Substitutions in a nanobody against a Massilia DUF2195 family protein

The target was a DUF2195 family protein from Massilia, possibly a single domain of it: MMVIRSKLIQSAVLAVLGGGAAVSSAHAGEVTFQNSLRACVTITDVKISTQANLVLASTNIQMRKSIAECRCLSAVANYTSSVDAGGVRDVLQSGSIVLLSGGAKTFVLASDPTSVANKRVQVTLSCAGPL

The starting nanobody, numbered sequentially along the chain like the target, was: QVKLQQSGGGLVQPGGSLRLSCAASESISSSINEGWYRQAPGNQRELVATIFSDGTTFYADSVKGRFTISRDNAKNTVYLQMNNLEPGDTAVYYCNLLTLSVSGRIHRYWGQGTQVTVSS

The predicted pose of the binder on its target:
Amino acid sequence: MMVIRSKLIQSAVLAVLGGGAAVSSAHAGEVTFQNSLRACVTITDVKISTQANLVLASTNIQMRKSIAECRCLSAVANYTSSVDAGGVRDVLQSGSIVLLSGGAKTFVLASDPTSVANKRVQVTLSCAGPL
Amino acid sequence: QVKLQQSGGGLVQPGGSLRLSCAASESISSSINEGWYRQAPGNQRELVATIFSDGTTFYADSVKGRFTISRDNAKNTVYLQMNNLEPGDTAVYYCNLLTLSVSGRIHRYWGQGTQVTVSS
Repeated sequence: MMVIRSKLIQSAVLAVLGGGAAVSSAHAGEVTFQNSLRACVTITDVKISTQANLVLASTNIQMRKSIAECRCLSAVANYTSSVDAGGVRDVLQSGSIVLLSGGAKTFVLASDPTSVANKRVQVTLSCAGPL
Repeated sequence: QVKLQQSGGGLVQPGGSLRLSCAASESISSSINEGWYRQAPGNQRELVATIFSDGTTFYADSVKGRFTISRDNAKNTVYLQMNNLEPGDTAVYYCNLLTLSVSGRIHRYWGQGTQVTVSS
């Protein structure tokens, strides 16, 4: 299992209207990858950001070999994003990415930045099943 | 949208051979996997063979060494060559195409199915 630590990326947006308002973005704590495909792919250059209401992990995937050699039945891999909330694992997102070639890949970790605020986020990566 | 037209199949004696064909209605630049599944009565559909767009192939253990998947890109057609057929190979065979759209959506298309029957 490869653990990738990434630093918080925070932007604070101060909007000054007639009444004055401060807008701040929530940000994730530590993000770790549980990569069950580590014999085939390496996840590097992890950067966490927030776009609108989405928390994203921008990554670079290095293909060491085809994920078929990791017993995947297609080039599709599934991921989940989850947090530990009081001893209970809370899945925030499930999605798919195509691992046919390397390069930039983006994981959607959450659709609400407050759900990851100051929490450890775990991203699991595995083969998609048949069908 | 993409249509998959299957041909081949039929009745064959044990030890015989068949070749299944699956033609796509248009050239597919977004293909990531093409494959063959089969479903016998009372069973779930199972993967038989797949070919990745980079040419890598995968076979179920039950068919390895007997079946060969191949692709002819000029004809937009995928083939399954089935040799040394056994009664356990009797099933409806479906071709399958997995694509990735420019919007990042994964789409799966199925052919209509063709019956393969292996009986003495």

All structures and binding outcomes described here were computed, and none was measured in an experiment.

The first variant, N33Y, lowered predicted affinity sharply relative to the starting design, which served as the template. In CDR1 of the nanobody, N33 lay against target S74 and hydrogen-bonded to the backbone of target A75. With tyrosine there, the complex could not be modelled reliably. A polar group that reaches the target's main chain has little freedom in where it sits, and the long, rigid ring probably could not reproduce that geometry.

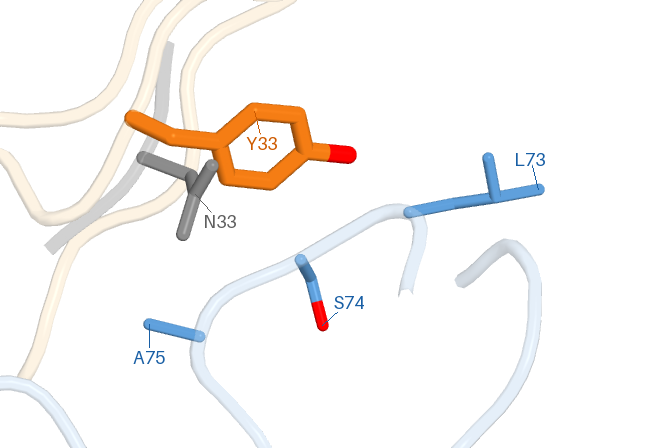
N33Y beside target L73, S74 and A75, with the old side chain in gray, the new one in orange and the target's residues in blue. These views use one predicted model apiece and draw its polar contacts as dashes; a bond that most other predictions lack is treated as absent in the text.

L98H, in CDR3, was expected to hurt binding badly. The nanobody's L98 only grazed target S74 and V76, yet the histidine variant had no dependable binding mode. Such light contacts did not explain so large a loss. The leucine may have supported the surrounding side chains in a way that a flat, polar imidazole could not.

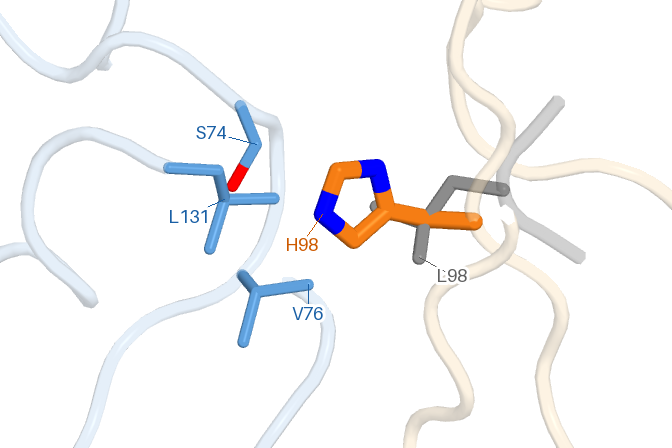
L98H with target S74, V76 and L131.

With F52L, predicted affinity fell steeply. F52, in the nanobody's CDR2, rested against target A68, S74, A75 and L100, bridging a short helix and the nearby loops. The leucine variant could not be placed with confidence. Leucine kept the hydrophobic character but gave up the broad face of the ring, which was likely needed to span this patch.

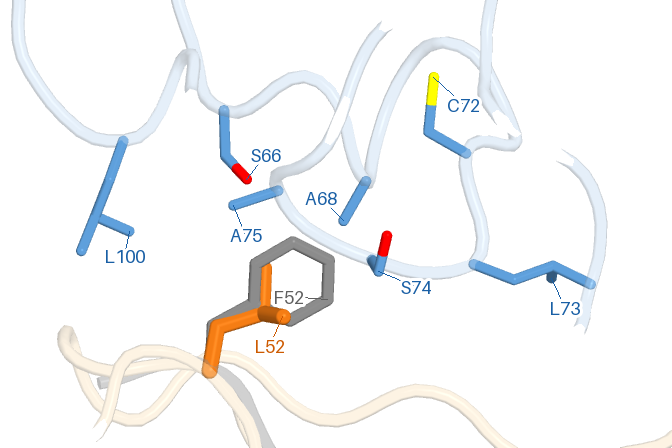
F52L laid onto the earlier design's pose, with target S66, A68, C72, L73, S74, A75 and L100.

T50L, also in CDR2, was expected to hurt. The nanobody's T50 just brushed target L73, and with leucine in its place the docking became uncertain. A larger hydrophobic residue beside a target leucine can be favorable, but here it may have lacked room, and it also removed a hydroxyl capable of hydrogen bonding.

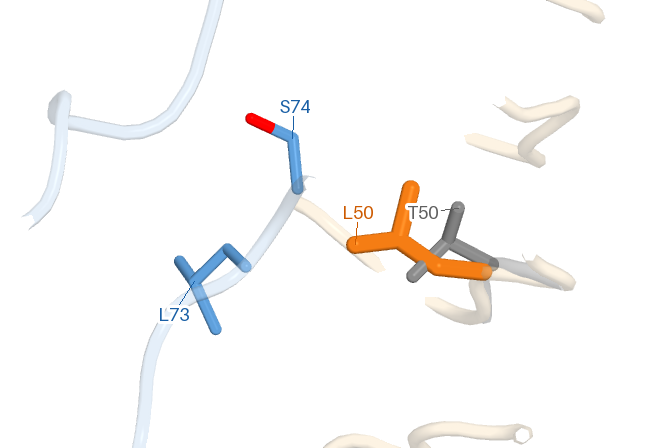
T50L laid onto the earlier design's pose, with target L73 and S74.

I32L brought a large drop in predicted affinity. I32 in CDR1 sat against V98 on a target strand, whereas the leucine variant yielded no trustworthy complex. The two side chains are isomers of similar hydrophobicity, so shape was the likely issue. Moving the branch one carbon outward could have changed both the fit against the valine and the conformation of the loop.

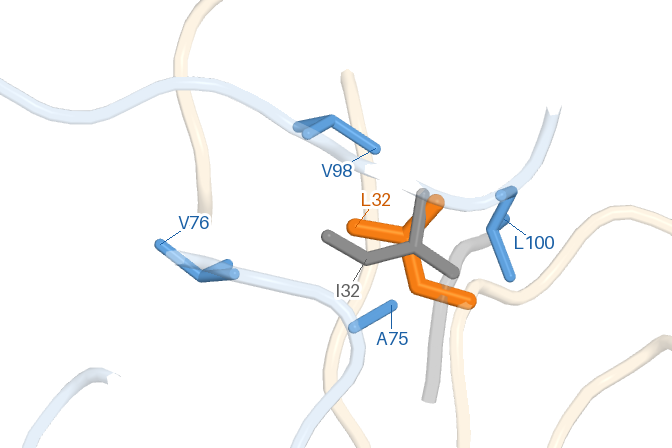
I32L with target A75, V76, V98 and L100.

For F52V, predicted binding was much weaker than for the template, and no reliable pose emerged. Valine is far shorter than phenylalanine and presumably could not cover the surface that the ring had occupied across target A68, S74, A75 and L100.

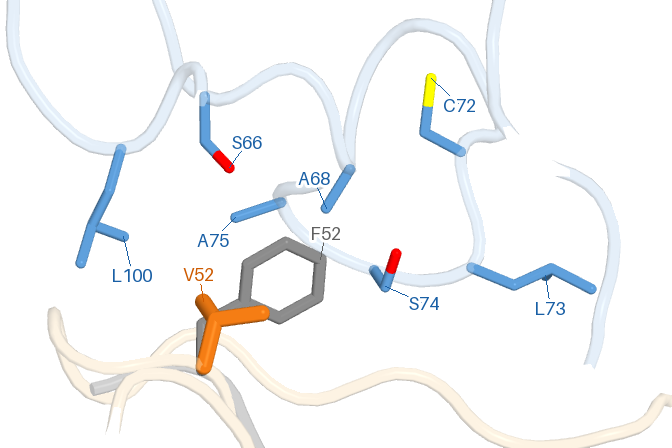
F52V laid onto the earlier design's pose, with target S66, A68, C72, L73, S74, A75 and L100.

F52I was likewise expected to hurt a great deal. The ring's contacts with the target helix and loops gave way to an ill-defined complex. Isoleucine offered a little more reach than valine, but the shared outcome of the aliphatic replacements suggested that hydrophobicity alone was not enough at this position.

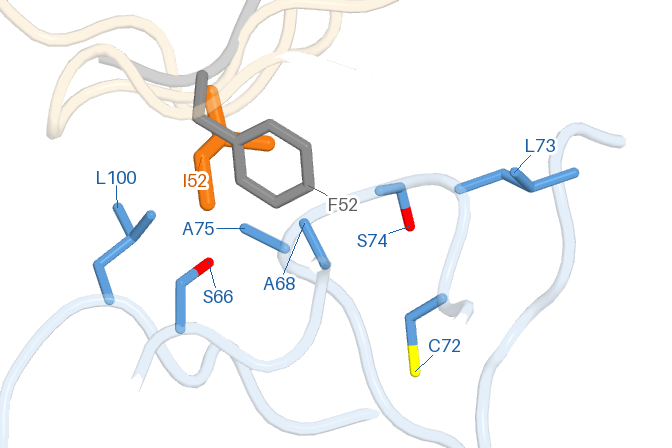
F52I with target S66, A68, C72, L73, S74, A75 and L100.

Predicted affinity fell a long way with L98N. The leucine's faint contacts with target S74 and V76 were again exchanged for a complex that could not be modelled with confidence. Asparagine is close to leucine in size and branching, so excess bulk was an unlikely cause. Together with the histidine result, this suggested that the nanobody needed a nonpolar residue here.

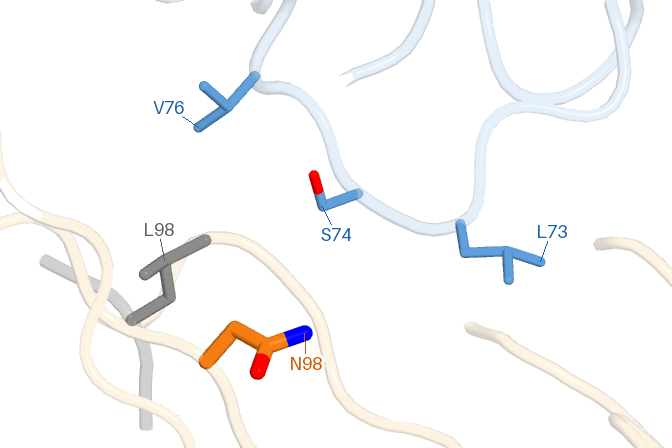
L98N with target L73, S74 and V76.

F52H was expected to hurt, though by less than the aliphatic substitutions had. This variant also lacked a dependable pose, so its contacts could not be compared with those of F52. Histidine may have retained some benefit of a flat ring while being too small and polar for a patch that included target A68, A75 and L100.

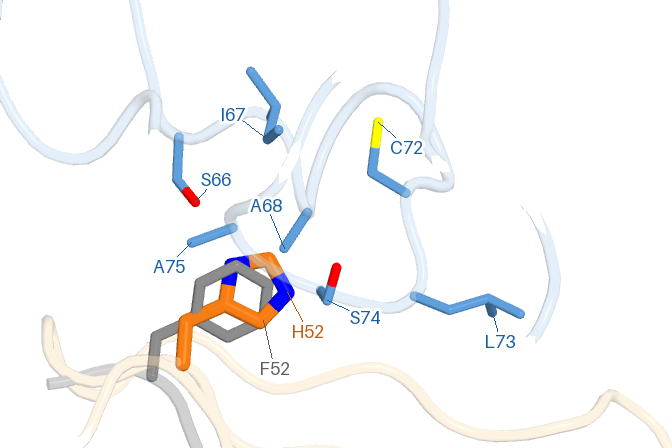
F52H with target S66, I67, A68, C72, L73, S74 and A75.

L100D, in CDR3, lowered predicted affinity. The nanobody's L100 had leaned on target V98, and with aspartate the binding mode was no longer clear. A carboxylate next to a valine risks losing its water without gaining a polar partner, which plausibly accounted for the loss.

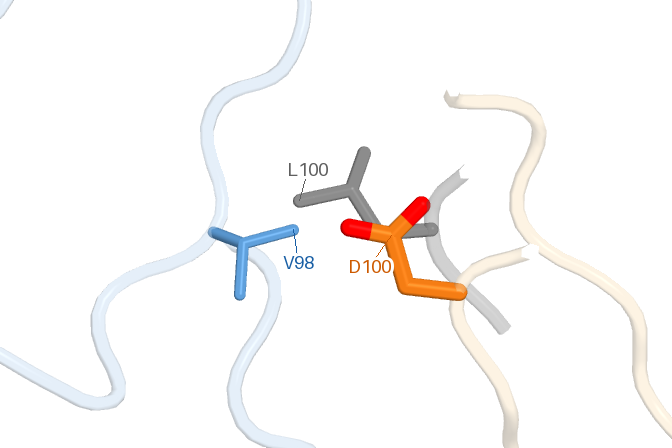
L100D with target V98.

With N33E, predicted affinity rose. The nanobody's E33 kept what asparagine had provided, namely packing against target S74 and a hydrogen bond to the backbone of target A75, and it added a hydrogen bond to S74. The extra methylene and the two carboxylate oxygens probably let it reach both partners while staying slimmer and more flexible than tyrosine. This variant became the template.

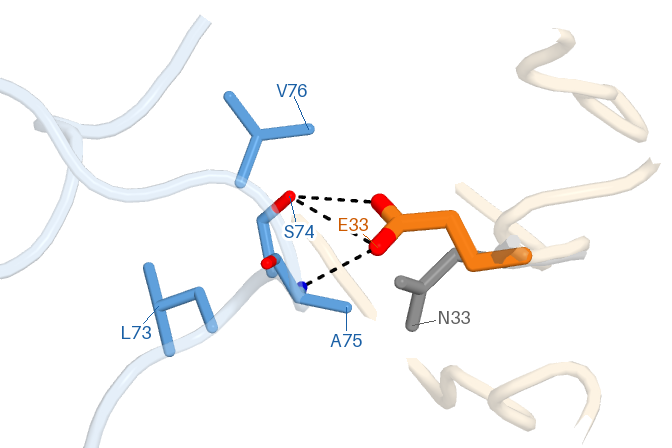
N33E with target L73, S74, A75 and V76.

S53G, made on that template, was expected to help. Serine and glycine at this CDR2 position both made only glancing contact with target L100. The visible change was next door, where the nanobody's F52 left target L100 and settled against target L73. Removing the side chain, or freeing the backbone, may have let the ring find a better seat. S53G was carried forward with N33E.

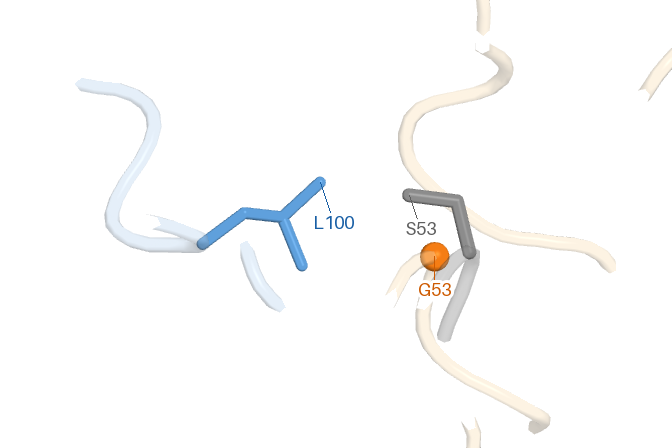
S53G with target L100.

G53V sent predicted affinity sharply down. Valine packed against target L100, which glycine had scarcely reached. The nanobody's F52 also returned to that leucine, and the nanobody's own L100 gained contact with target V98. However, F52 lost target L73, and the nanobody's T56 lost its packing on target S66. The added hydrophobic contacts apparently did not repay the displacement of CDR2 from those loop residues. The template kept its glycine.

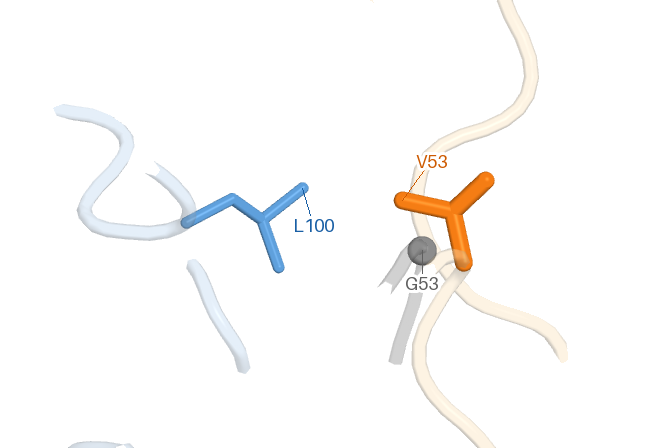
G53V with target L100.

L100F raised predicted affinity. In the template, the nanobody's L100 no longer had a consistent contact with the target, and phenylalanine only skimmed target V98. Elsewhere, framework residue Y37 gained a hydrogen bond to the backbone of L131, the last residue of the target chain. The benefit may therefore have been indirect, through a small adjustment in how the nanobody sat, since the ring's own contact explained little. L100F joined N33E and S53G in the template.

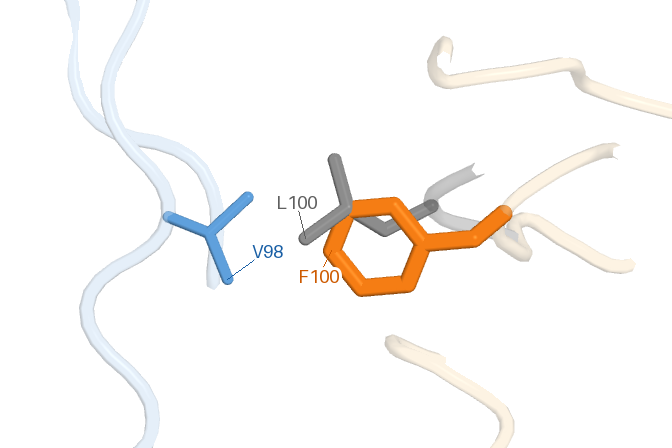
L100F with target V98.

T57S left predicted affinity essentially unchanged. Both side chains at this CDR2 position made only marginal contact with target A68, so the threonine's methyl group seemed to contribute little. The template retained T57.

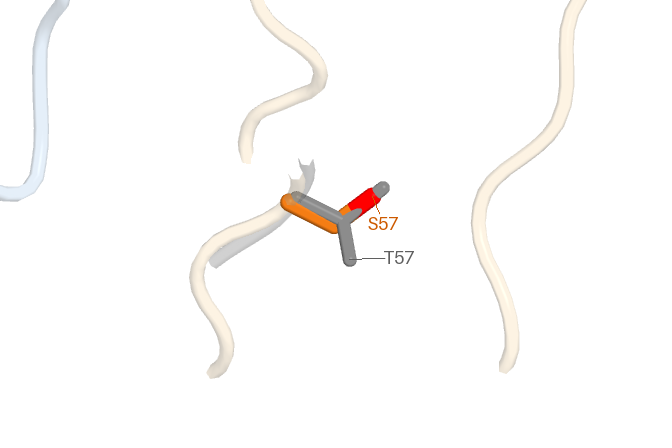
T57S, with no target residue near enough to be drawn.

I106E, in CDR3, was expected to hurt severely. The nanobody's I106 had packed against target V76 in the starting design but only brushed target V98 in the template, and the glutamate variant gave no reliable complex. As with aspartate at nanobody position 100, a negative charge near these valines was probably costly, although the loss of the isoleucine might also have unsettled the loop.

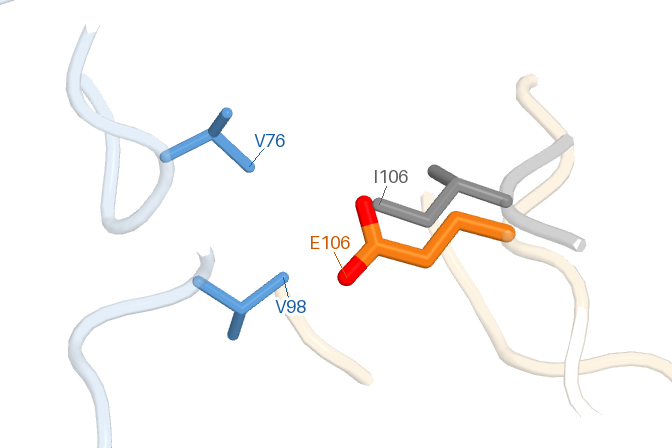
I106E laid onto the earlier design's pose, with target V76 and V98.

F52I, now made on the template carrying N33E+S53G+L100F, again caused a steep fall in predicted affinity. This time a complex could be modelled, but the nanobody had shifted. F52 had lain across target I67, A68, L73, S74 and A75, whereas I52 packed only against target L100. The nanobody's F58 left target R71 and moved onto target A68 and S74, taking up part of the vacated surface, while its T56 lost both the hydrogen bond and the packing with target S66. The ring at position 52 thus appeared to hold the rest of CDR2 in register.

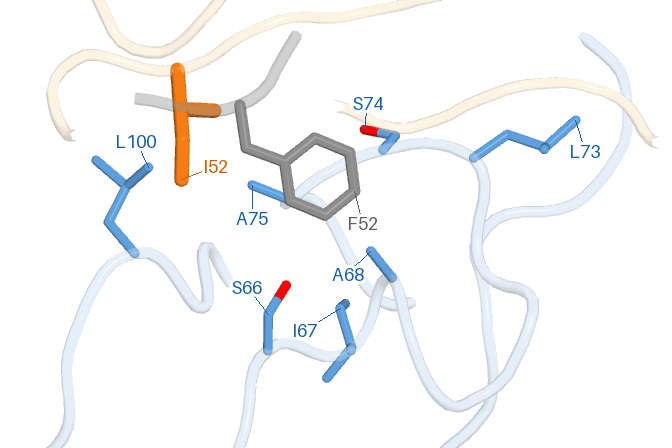
F52I with target S66, I67, A68, L73, S74, A75 and L100.

The best design overall was N33E+S53G+L100F, which had a confidently modelled interface and was predicted to bind far better than the starting nanobody. Its sequence was: QVKLQQSGGGLVQPGGSLRLSCAASESISSSIEEGWYRQAPGNQRELVATIFGDGTTFYADSVKGRFTISRDNAKNTVYLQMNNLEPGDTAVYYCNLLTFSVSGRIHRYWGQGTQVTVSS

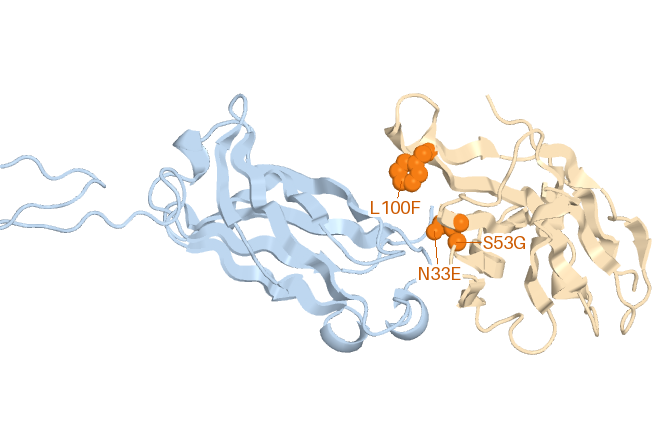
The final complex, with the target in pale blue, the nanobody in pale orange and the side chains of N33E+S53G+L100F as orange spheres.

For this target, the predictions favored a flat hydrophobic ring and well-placed hydrogen bonds along the stretch from S66 to A75. In the nanobody, F52 covered target I67, A68, L73, S74 and A75, E33 bonded to target S74 and the A75 backbone, T50 to the target L73 backbone, and T56 to target S66. Nanobody F58 lay along target R71, C72 and L73, with framework L47 also against L73. To either side, nanobody I32 packed on target V98 and L100, while Y37, R108 and W110 gathered around target L131. Of these nanobody residues, Y37, L47, T56, F58, R108 and W110 were never varied, so their importance rested on the modelled contacts alone.

The preferred nanobody side chains were phenylalanine at 52, glycine beside it at 53, glutamate at 33, threonine at 50 and isoleucine at 32, with nonpolar residues in CDR3 at L98, F100 and I106. Position 57 accepted threonine or serine. The predictions argued against replacing F52 with an aliphatic residue or histidine, adding bulk at 50 or 53, putting tyrosine at 33, and even exchanging I32 for leucine. They also disfavored polar residues at 98 and acidic ones at 100 or 106, near target V76 and V98, however light the original contacts had looked.